Student: The target is a Fic family protein, possibly a single domain of it: MIEELCDYVNERWNEKSPLHLASYVMWRLNWIHPFTDGNGRTSRAASYLILCVKLGYLLPGKLTIPEQISADKRPYYKALEEADIAWREGKIDLTAMKELLGSMLAAQLVAVHEDSKLGGE

The starting nanobody, numbered sequentially, is: QVQLQESGGGLVQPGGSLRLSCAASGRISDSGSYSWFRQAPGKEREFVAVAIWLLELTFYADSVQGRFTVSRDDAKNTVYLQMNSLKPEDTAVYYCAILARTSSGGVQLYWGQGTQVTVSS

Predicted structure:
């Protein structure tokens, strides 16, 4: 099942949006549950890495997407469940996860900008 | 080094519209983060909007959602903020900001000098 995850990401690398691929890895790695422990942390780290690779730089700031999820997992668990429900019907539907990751990325970048000094130094 | 110049500010009556421009001295990258902030006298700098074109992501502060729109013109290296249904509370100096990639794989934050928007009867 890990091979299928990797094949999906590799085959669709240039077809699907970066938020779709990050959401897919976040959901699918948790769904496969390949490790005894650390599946949530590994899925979050892998998803975040995909975004950085797609953008071509390390996303700045301390309020990272993984930190936001760790601070409150309820919206994250809800987005995972919505993807699981769609999968029981044979569909990949990552709408909720993509919306969540998009909003968390925006919050991360807002925090970076709010911490900076006007006029640059 | 990237230089940013805002323009399009001015005096406008409540309910009116303005379009702010942010001209960049260098090429605007799809992977960069492009934002607008504002600062009213005696207040902290406040987030207005952020866009990452590569991700097709735009995000707005609650106070401007539905009234303000971020866009760009790649040919002119310019980012815009369309402001509709302006209120006295929108009175502020408006700043654009860009996160641009460095050669080391990180990012640098650049700020413009600001343009005054005054919404008054």
């Amino acid at each position: 099942m890990i091979e299928e995850l990797c094949d999906y990401v590799n085959e669709r690398w240039n077809e699907k949006s970066p938020l779709h691929l990050a959401s897919y890895v976040m959901w699918r790695l948790n769904w496969i549950h390949p490790f005894t422990d650390g599946n949530g942390r590994t899925s979050r780290a892998a998803s975040y890495l995909i975004l950085c690779v797609k953008l071509g730089y390390l996303l700045p700031g301390k309020l990272t997407i993984p930190e936001q999820i760790s601070a409150d997992k309820r919206p994250y668990y809800k987005a995972l469940e919505e993807a699981d429900i769609a999968w029981r019907e044979g569909k990949i539907d990552l709408t909720a996860m993509k919306e969540l990751l998009g909003s968390m990325l925006a919050a991360q970048l807002v925090a970076v900008h709010e911490d900076s000094k006007l006029g640059g130094e | 080094q990237v230089q940013l110049q805002e323009s399009g500010g001015g005096l406008v009556q409540p309910g009116g519209s303005l379009r702010l421009s942010c001209a960049a001295s260098g090429r605007i990258s799809d992977s960069g983060s492009y934002s607008w902030f504002r600062q009213a006298p005696g207040k902290e700098r406040e987030f207005v909007a952020v866009a990452i074109w590569l991700l097709e992501l735009t995000f707005y502060a609650d106070s401007v959602q539905g009234r303000f729109t971020v866009s760009r013109d790649d040919a002119k290296n310019t980012v815009y903020l369309q402001m509709n249904s302006l209120k006295p509370e929108d009175t502020a100096v408006y700043y654009c900001a860009i996160l641009a990639r460095t050669s080391s794989g990180g990012v640098q934050l650049y700020w413009g000098q600001g343009t005054q928007v005054t919404v008054s009867s």

Tutor: All structures and binding effects here are computed, not measured, and may be mistaken.

Student: Binder Ser31, in CDR1, touches target Leu55 and hydrogen-bonds to its backbone and to Tyr57. Does S31D raise, lower or preserve predicted binding?

Tutor: It lowers it. Aspartate keeps the Tyr57 bond but loses target Leu55, suggesting that a charge fits poorly beside that leucine.

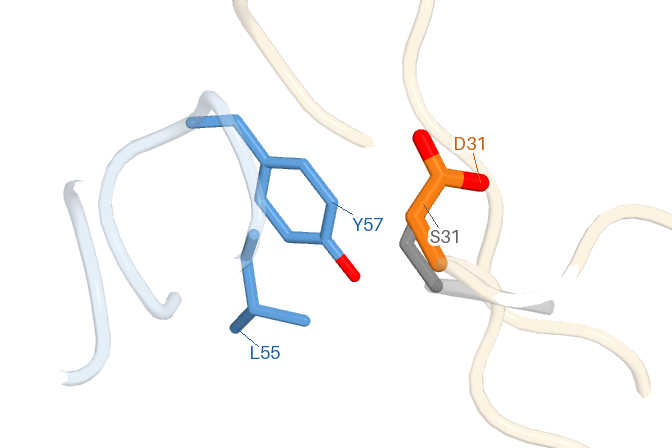
S31D beside target Leu55 and Tyr57, with the old side chain gray, the new one orange and target residues blue. Throughout, dashed lines are the polar contacts of just the one model drawn; the discussion ignores those that don't recur across predictions.

Student: Binder Ser35 hydrogen-bonds to target His113, Ile52 meets target Leu105 and Leu109, Arg101 meets target Tyr57, and Gly105 bonds backbone to backbone with target Leu58. True or false: combining S35T, I52V, R101Y and G105E favors predicted binding.

Tutor: False; it strongly disfavors it. No reliable complex emerges, and no single substitution can be blamed.

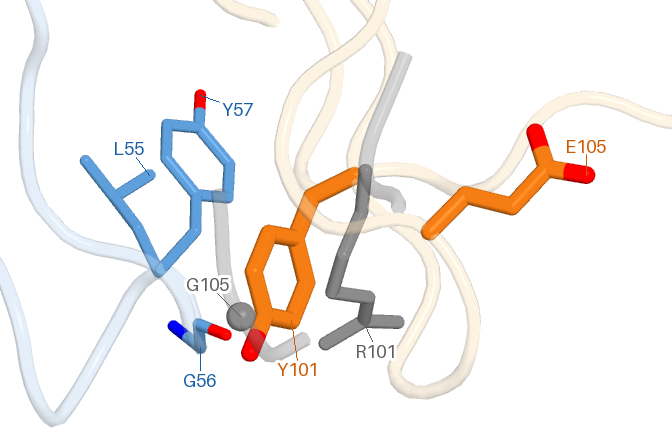
R101Y and G105E laid onto the earlier pose, near target Leu55, Gly56 and Tyr57.

Student: Next, S33N, S35V, I52L and L109D revisit binder Ser35 and Ile52 and add Ser33, which grazes target Tyr57, Leu109 and His113, and CDR3's Leu109, which rests on that histidine. Is tighter binding predicted?

Tutor: No, far weaker, again without a dependable pose. Both combinations alter binder positions 35 and 52, but neither isolates them.

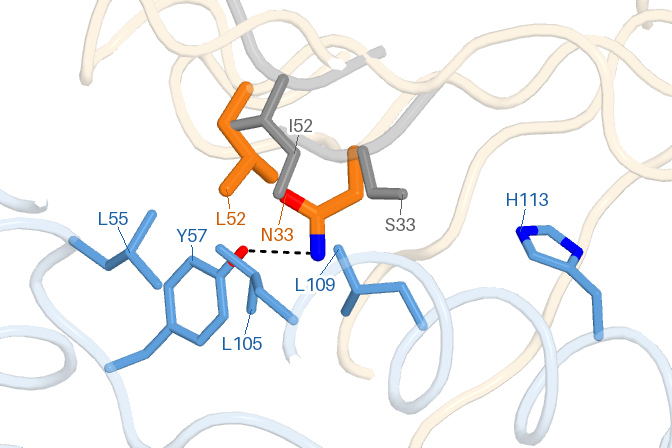
I52L and S33N near target Leu105, Leu109 and His113.

Student: Binder Leu99, in CDR3, lies against target Pro60. What happens with L99Q?

Tutor: Predicted binding drops sharply, and the binder's placement becomes uncertain. A polar amide probably suits this largely hydrophobic patch poorly.

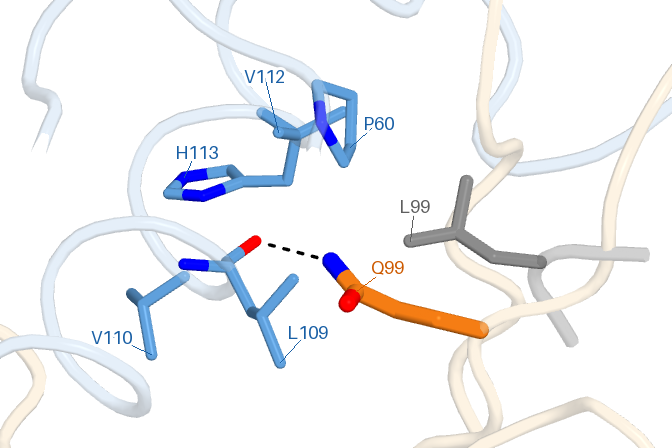
L99Q near target Pro60, Leu109, Val112 and His113.

Student: Does S33F alone, replacing that lightly touching binder serine, at least match the best design so far?

Tutor: No, it is predicted to fall short. The ring reaches target Leu109, but may crowd the site.

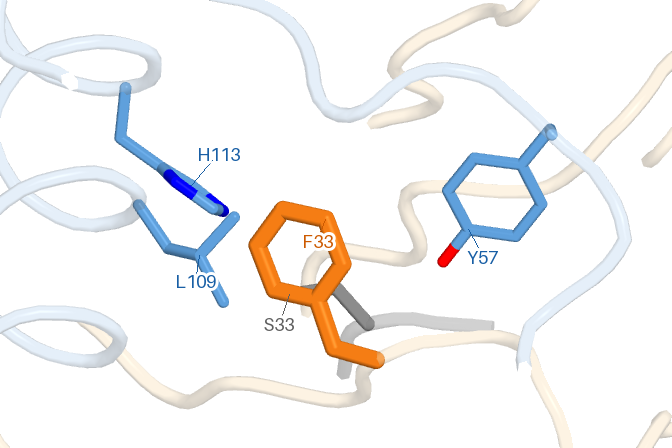
S33F with target Tyr57, Leu109 and His113.

Student: Binder Leu54, in CDR2, leans on target Leu55. Suppose we introduce L54F?

Tutor: Binding would probably weaken greatly. No convincing pose appears, perhaps because the ring needs more room than is available.

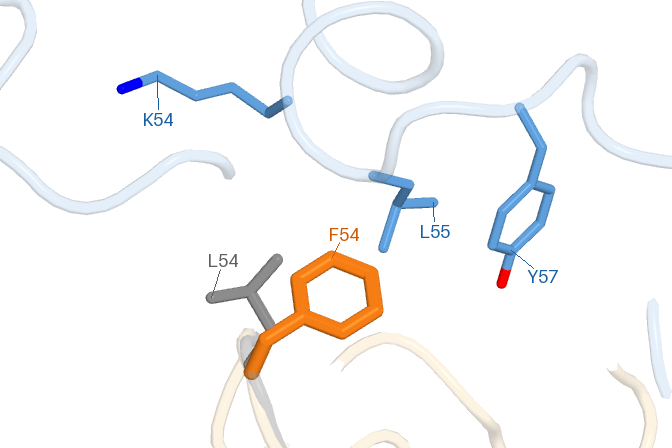
L54F laid onto the earlier pose, near target Lys54, Leu55 and Tyr57.

Student: Binder Leu57, also in CDR2, contacts target Gly102 and Leu105. Does L57F raise, lower or preserve predicted binding?

Tutor: It raises it greatly, giving a new best design so far. Phenylalanine keeps both contacts and adds target Leu19 and Ala106, although hydrogen bonds from binder Ser31 and Trp111 disappear. Glycine and alanine leave a low spot on the target helix, which a flat ring plausibly covers well.

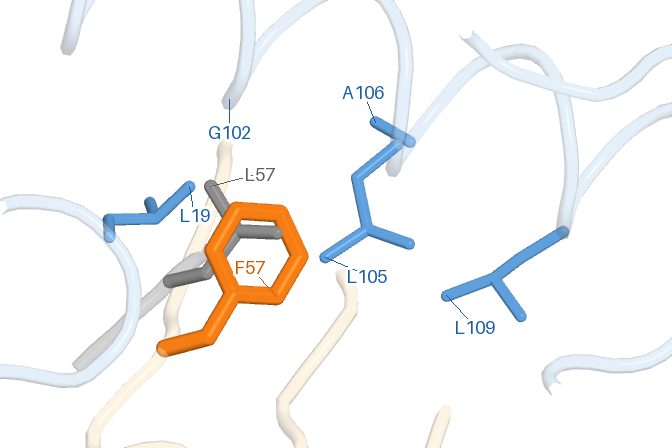
L57F with target Leu19, Gly102, Leu105 and Ala106.

Student: Back to binder Leu54, against target Leu55. True or false: adding L54A favors predicted binding.

Tutor: True, and it carries forward. Alanine only brushes target Pro18, Lys54 and Leu55. Together with L54F, this suggests that bulk here hinders the loop's fit.

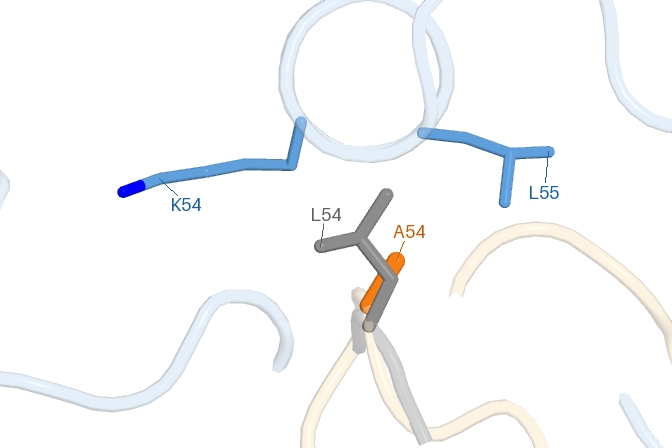
L54A beside target Lys54 and Leu55.

Student: Binder Leu109 rests on target His113. With L109D alone, is binding predicted to be tighter than for the best design so far?

Tutor: No, about as tight, so leucine stays. Aspartate hydrogen-bonds to target His113 and Ser116, perhaps just offsetting the cost of shedding water.

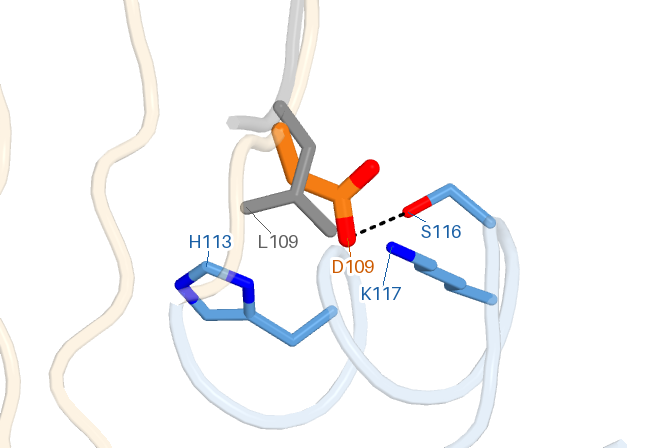
L109D with target His113, Ser116 and Lys117.

Student: And what happens with L109V, at that same binder leucine?

Tutor: Predicted binding stays put, and leucine remains. Valine touches target His113 and Ser116; this position seems to accept either chemistry.

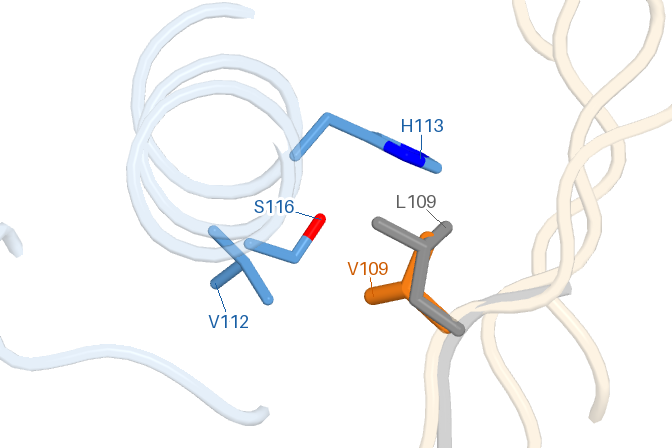
L109V with target Val112, His113 and Ser116.

Student: Binder Gly32, in CDR1, hardly reaches target Tyr57. Does G32L at least match the best design so far?

Tutor: No, it is predicted to fall far short. Leucine contacts target Tyr57, Leu59, Pro60 and Leu109, but the pose shifts. Wedging it into the interface may disturb the overall fit.

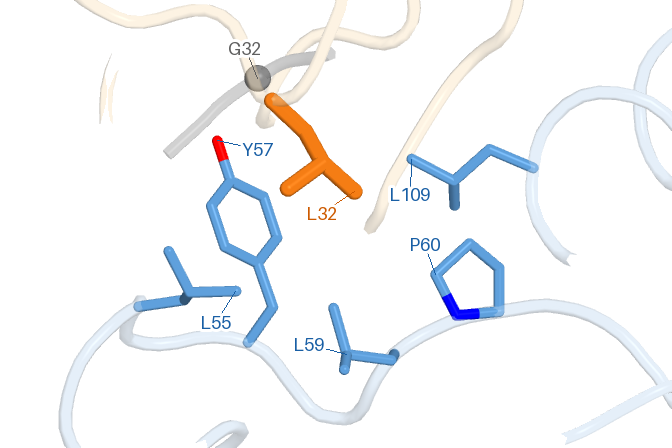
G32L among target Tyr57, Leu59, Pro60 and Leu109.

Student: Suppose G32D, G106R, V107I and L109D come together? Binder Gly32 skims target Tyr57, Gly106 has no lasting contact, Val107 meets target Pro60, and binder Leu109 meets target His113.

Tutor: Binding would likely improve, and all four carry forward. Binder Asp32 and Arg106 make no stable target contact, Ile107 retains target Pro60, and Asp109 hydrogen-bonds to target His113 and Ser116. Binder Arg101 gains a bond to target Leu58's backbone. L109D alone was neutral, and the credit cannot be assigned to one substitution.

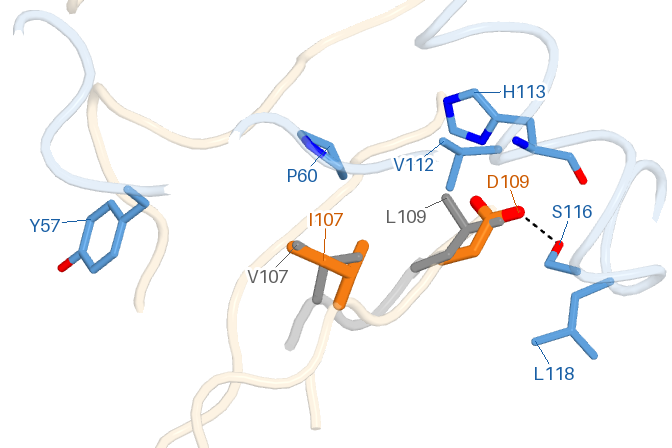
L109D and V107I near target Pro60, His113 and Ser116.

Student: Binder Ser31 now touches target Leu55 and Tyr57, and Glu56 touches target Pro18. Binder Phe57 covers target Gly102 and Leu105, and Phe59 covers target Gly102, Ser103 and Ala106. Does combining S31I, E56P, F57V and F59D raise, lower or preserve predicted binding?

Tutor: It lowers it greatly. Binder Ile31 and Pro56 lose steady contact, Val57 keeps only target Gly102, and Asp59 scarcely reaches the helix. Removing both rings may contribute, though this step cannot separate the causes.

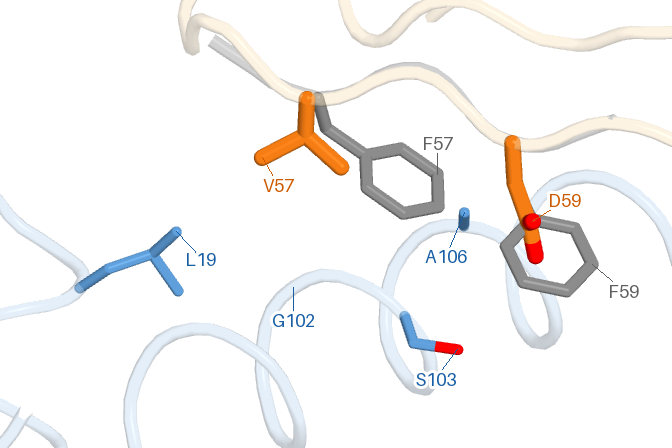
F57V and F59D near target Leu19, Gly102, Ser103 and Ala106, with the old binder laid onto the new pose.

Student: True or false: F57V alone, replacing the binder ring over target Gly102 and Leu105, favors predicted binding.

Tutor: False; it disfavors it, though less than the combination does. Valine touches target Leu19 and Leu105 but loses Gly102, presumably being too small to span the patch.

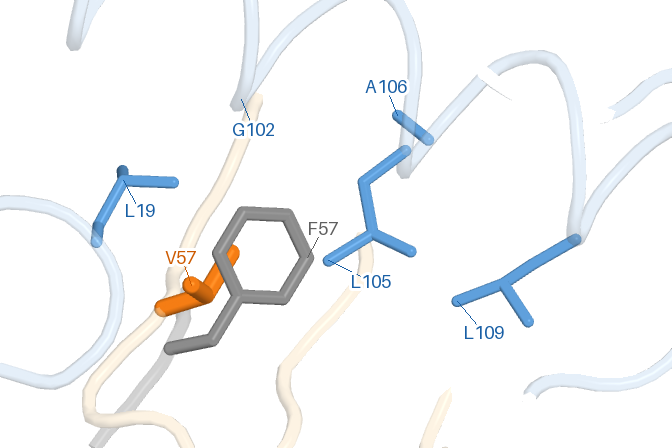
F57V with target Leu19, Gly102 and Leu105.

Student: Consider S35R, A54V, L55T and F59L. Binder Ser35 grazes target His113. Binder Ala54 brushes target Pro18, Lys54 and Leu55, which the binder's own Leu55 presses against, and Phe59 covers the helix around target Ala106. Is tighter binding predicted?

Tutor: No, much weaker. Without a trustworthy pose, contacts cannot explain the loss.

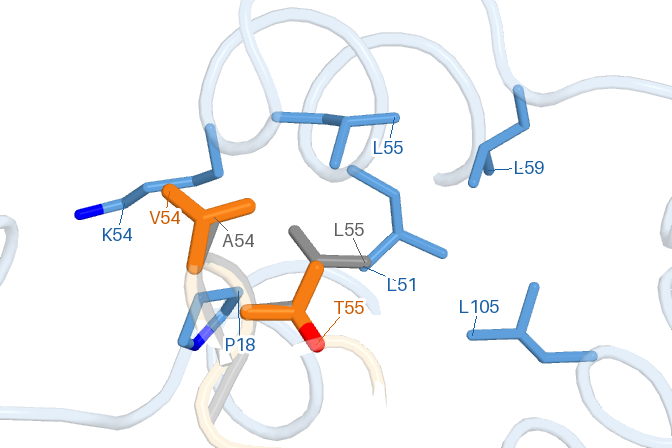
L55T and A54V laid onto the earlier pose, near target Pro18, Leu51, Lys54 and Leu55.

Student: Binder Leu99 now sits against target Leu109, Val112 and His113. What happens with L99Y?

Tutor: Predicted binding decreases. Tyrosine keeps target Val112 and His113 but trades Leu109 for Pro60. Given the glutamine result, the site seems to prefer a medium-sized, nonpolar side chain.

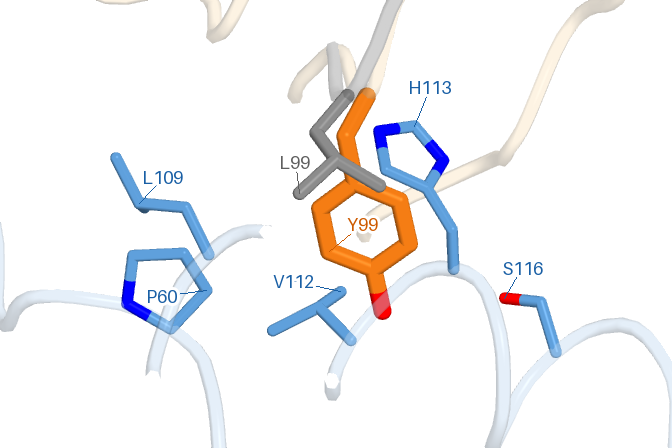
L99Y with target Pro60, Leu109, Val112 and His113.

Student: Binder Leu55 nestles against target Pro18, Lys54 and Leu55. Does L55A at least match the best design so far?

Tutor: No, it is predicted to fall short. Alanine loses target Lys54, and binder Ser31 and Glu56 each lose a contact. The leucine's bulk probably helps seat this loop.

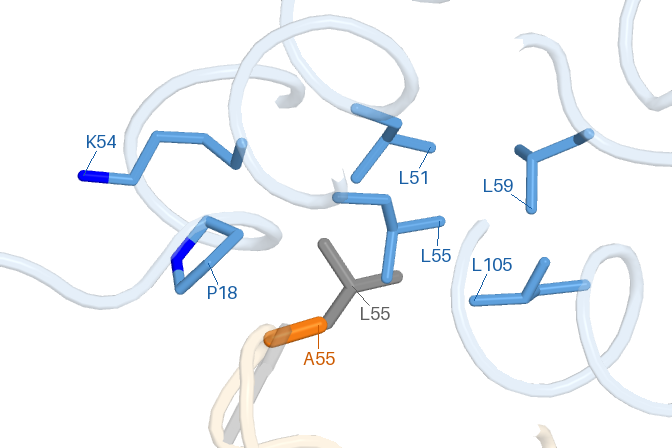
L55A near target Pro18, Leu51, Lys54 and Leu55.

Student: Which design is best overall?

Tutor: The one carrying G32D, L54A, L57F, G106R, V107I and L109D. It is predicted to bind far better than the start, with a confidently modelled interface: QVQLQESGGGLVQPGGSLRLSCAASGRISDSDSYSWFRQAPGKEREFVAVAIWALEFTFYADSVQGRFTVSRDDAKNTVYLQMNSLKPEDTAVYYCAILARTSSGRIQDYWGQGTQVTVSS

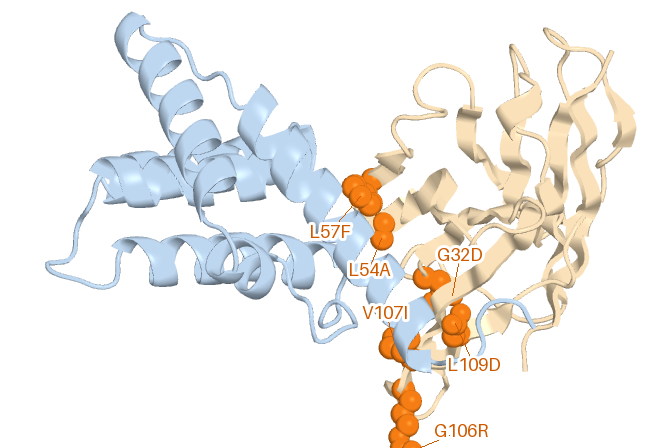
The final complex, with the target pale blue, the binder pale orange and side chains differing from the start as orange spheres.

Student: What does this target want from a binder?

Tutor: The predictions favor closely fitted hydrophobic side chains. In CDR2, that means phenylalanine at 57 over target Gly102 and Leu105, leucine at 55 against target Pro18, Lys54 and Leu55, and a small residue at 54. Binder Phe59 extends the aromatic cover, though it is never varied alone.

In CDR3, they favor leucine at 99 against target Leu109, Val112 and His113, while binder position 109 accepts leucine, valine or aspartate. Binder Ile107 covers target Pro60, and framework Phe37, Phe47 and Trp111 meet the stretch from target Val110 to Leu118, although their individual importance is untested.

On the binder, the predictions argue against aspartate at 31, leucine at 32, phenylalanine at 33 or 54, glutamine or tyrosine at 99, and shrinking 55 or 57. Extra contacts seem to help only when the side chain fits the space available.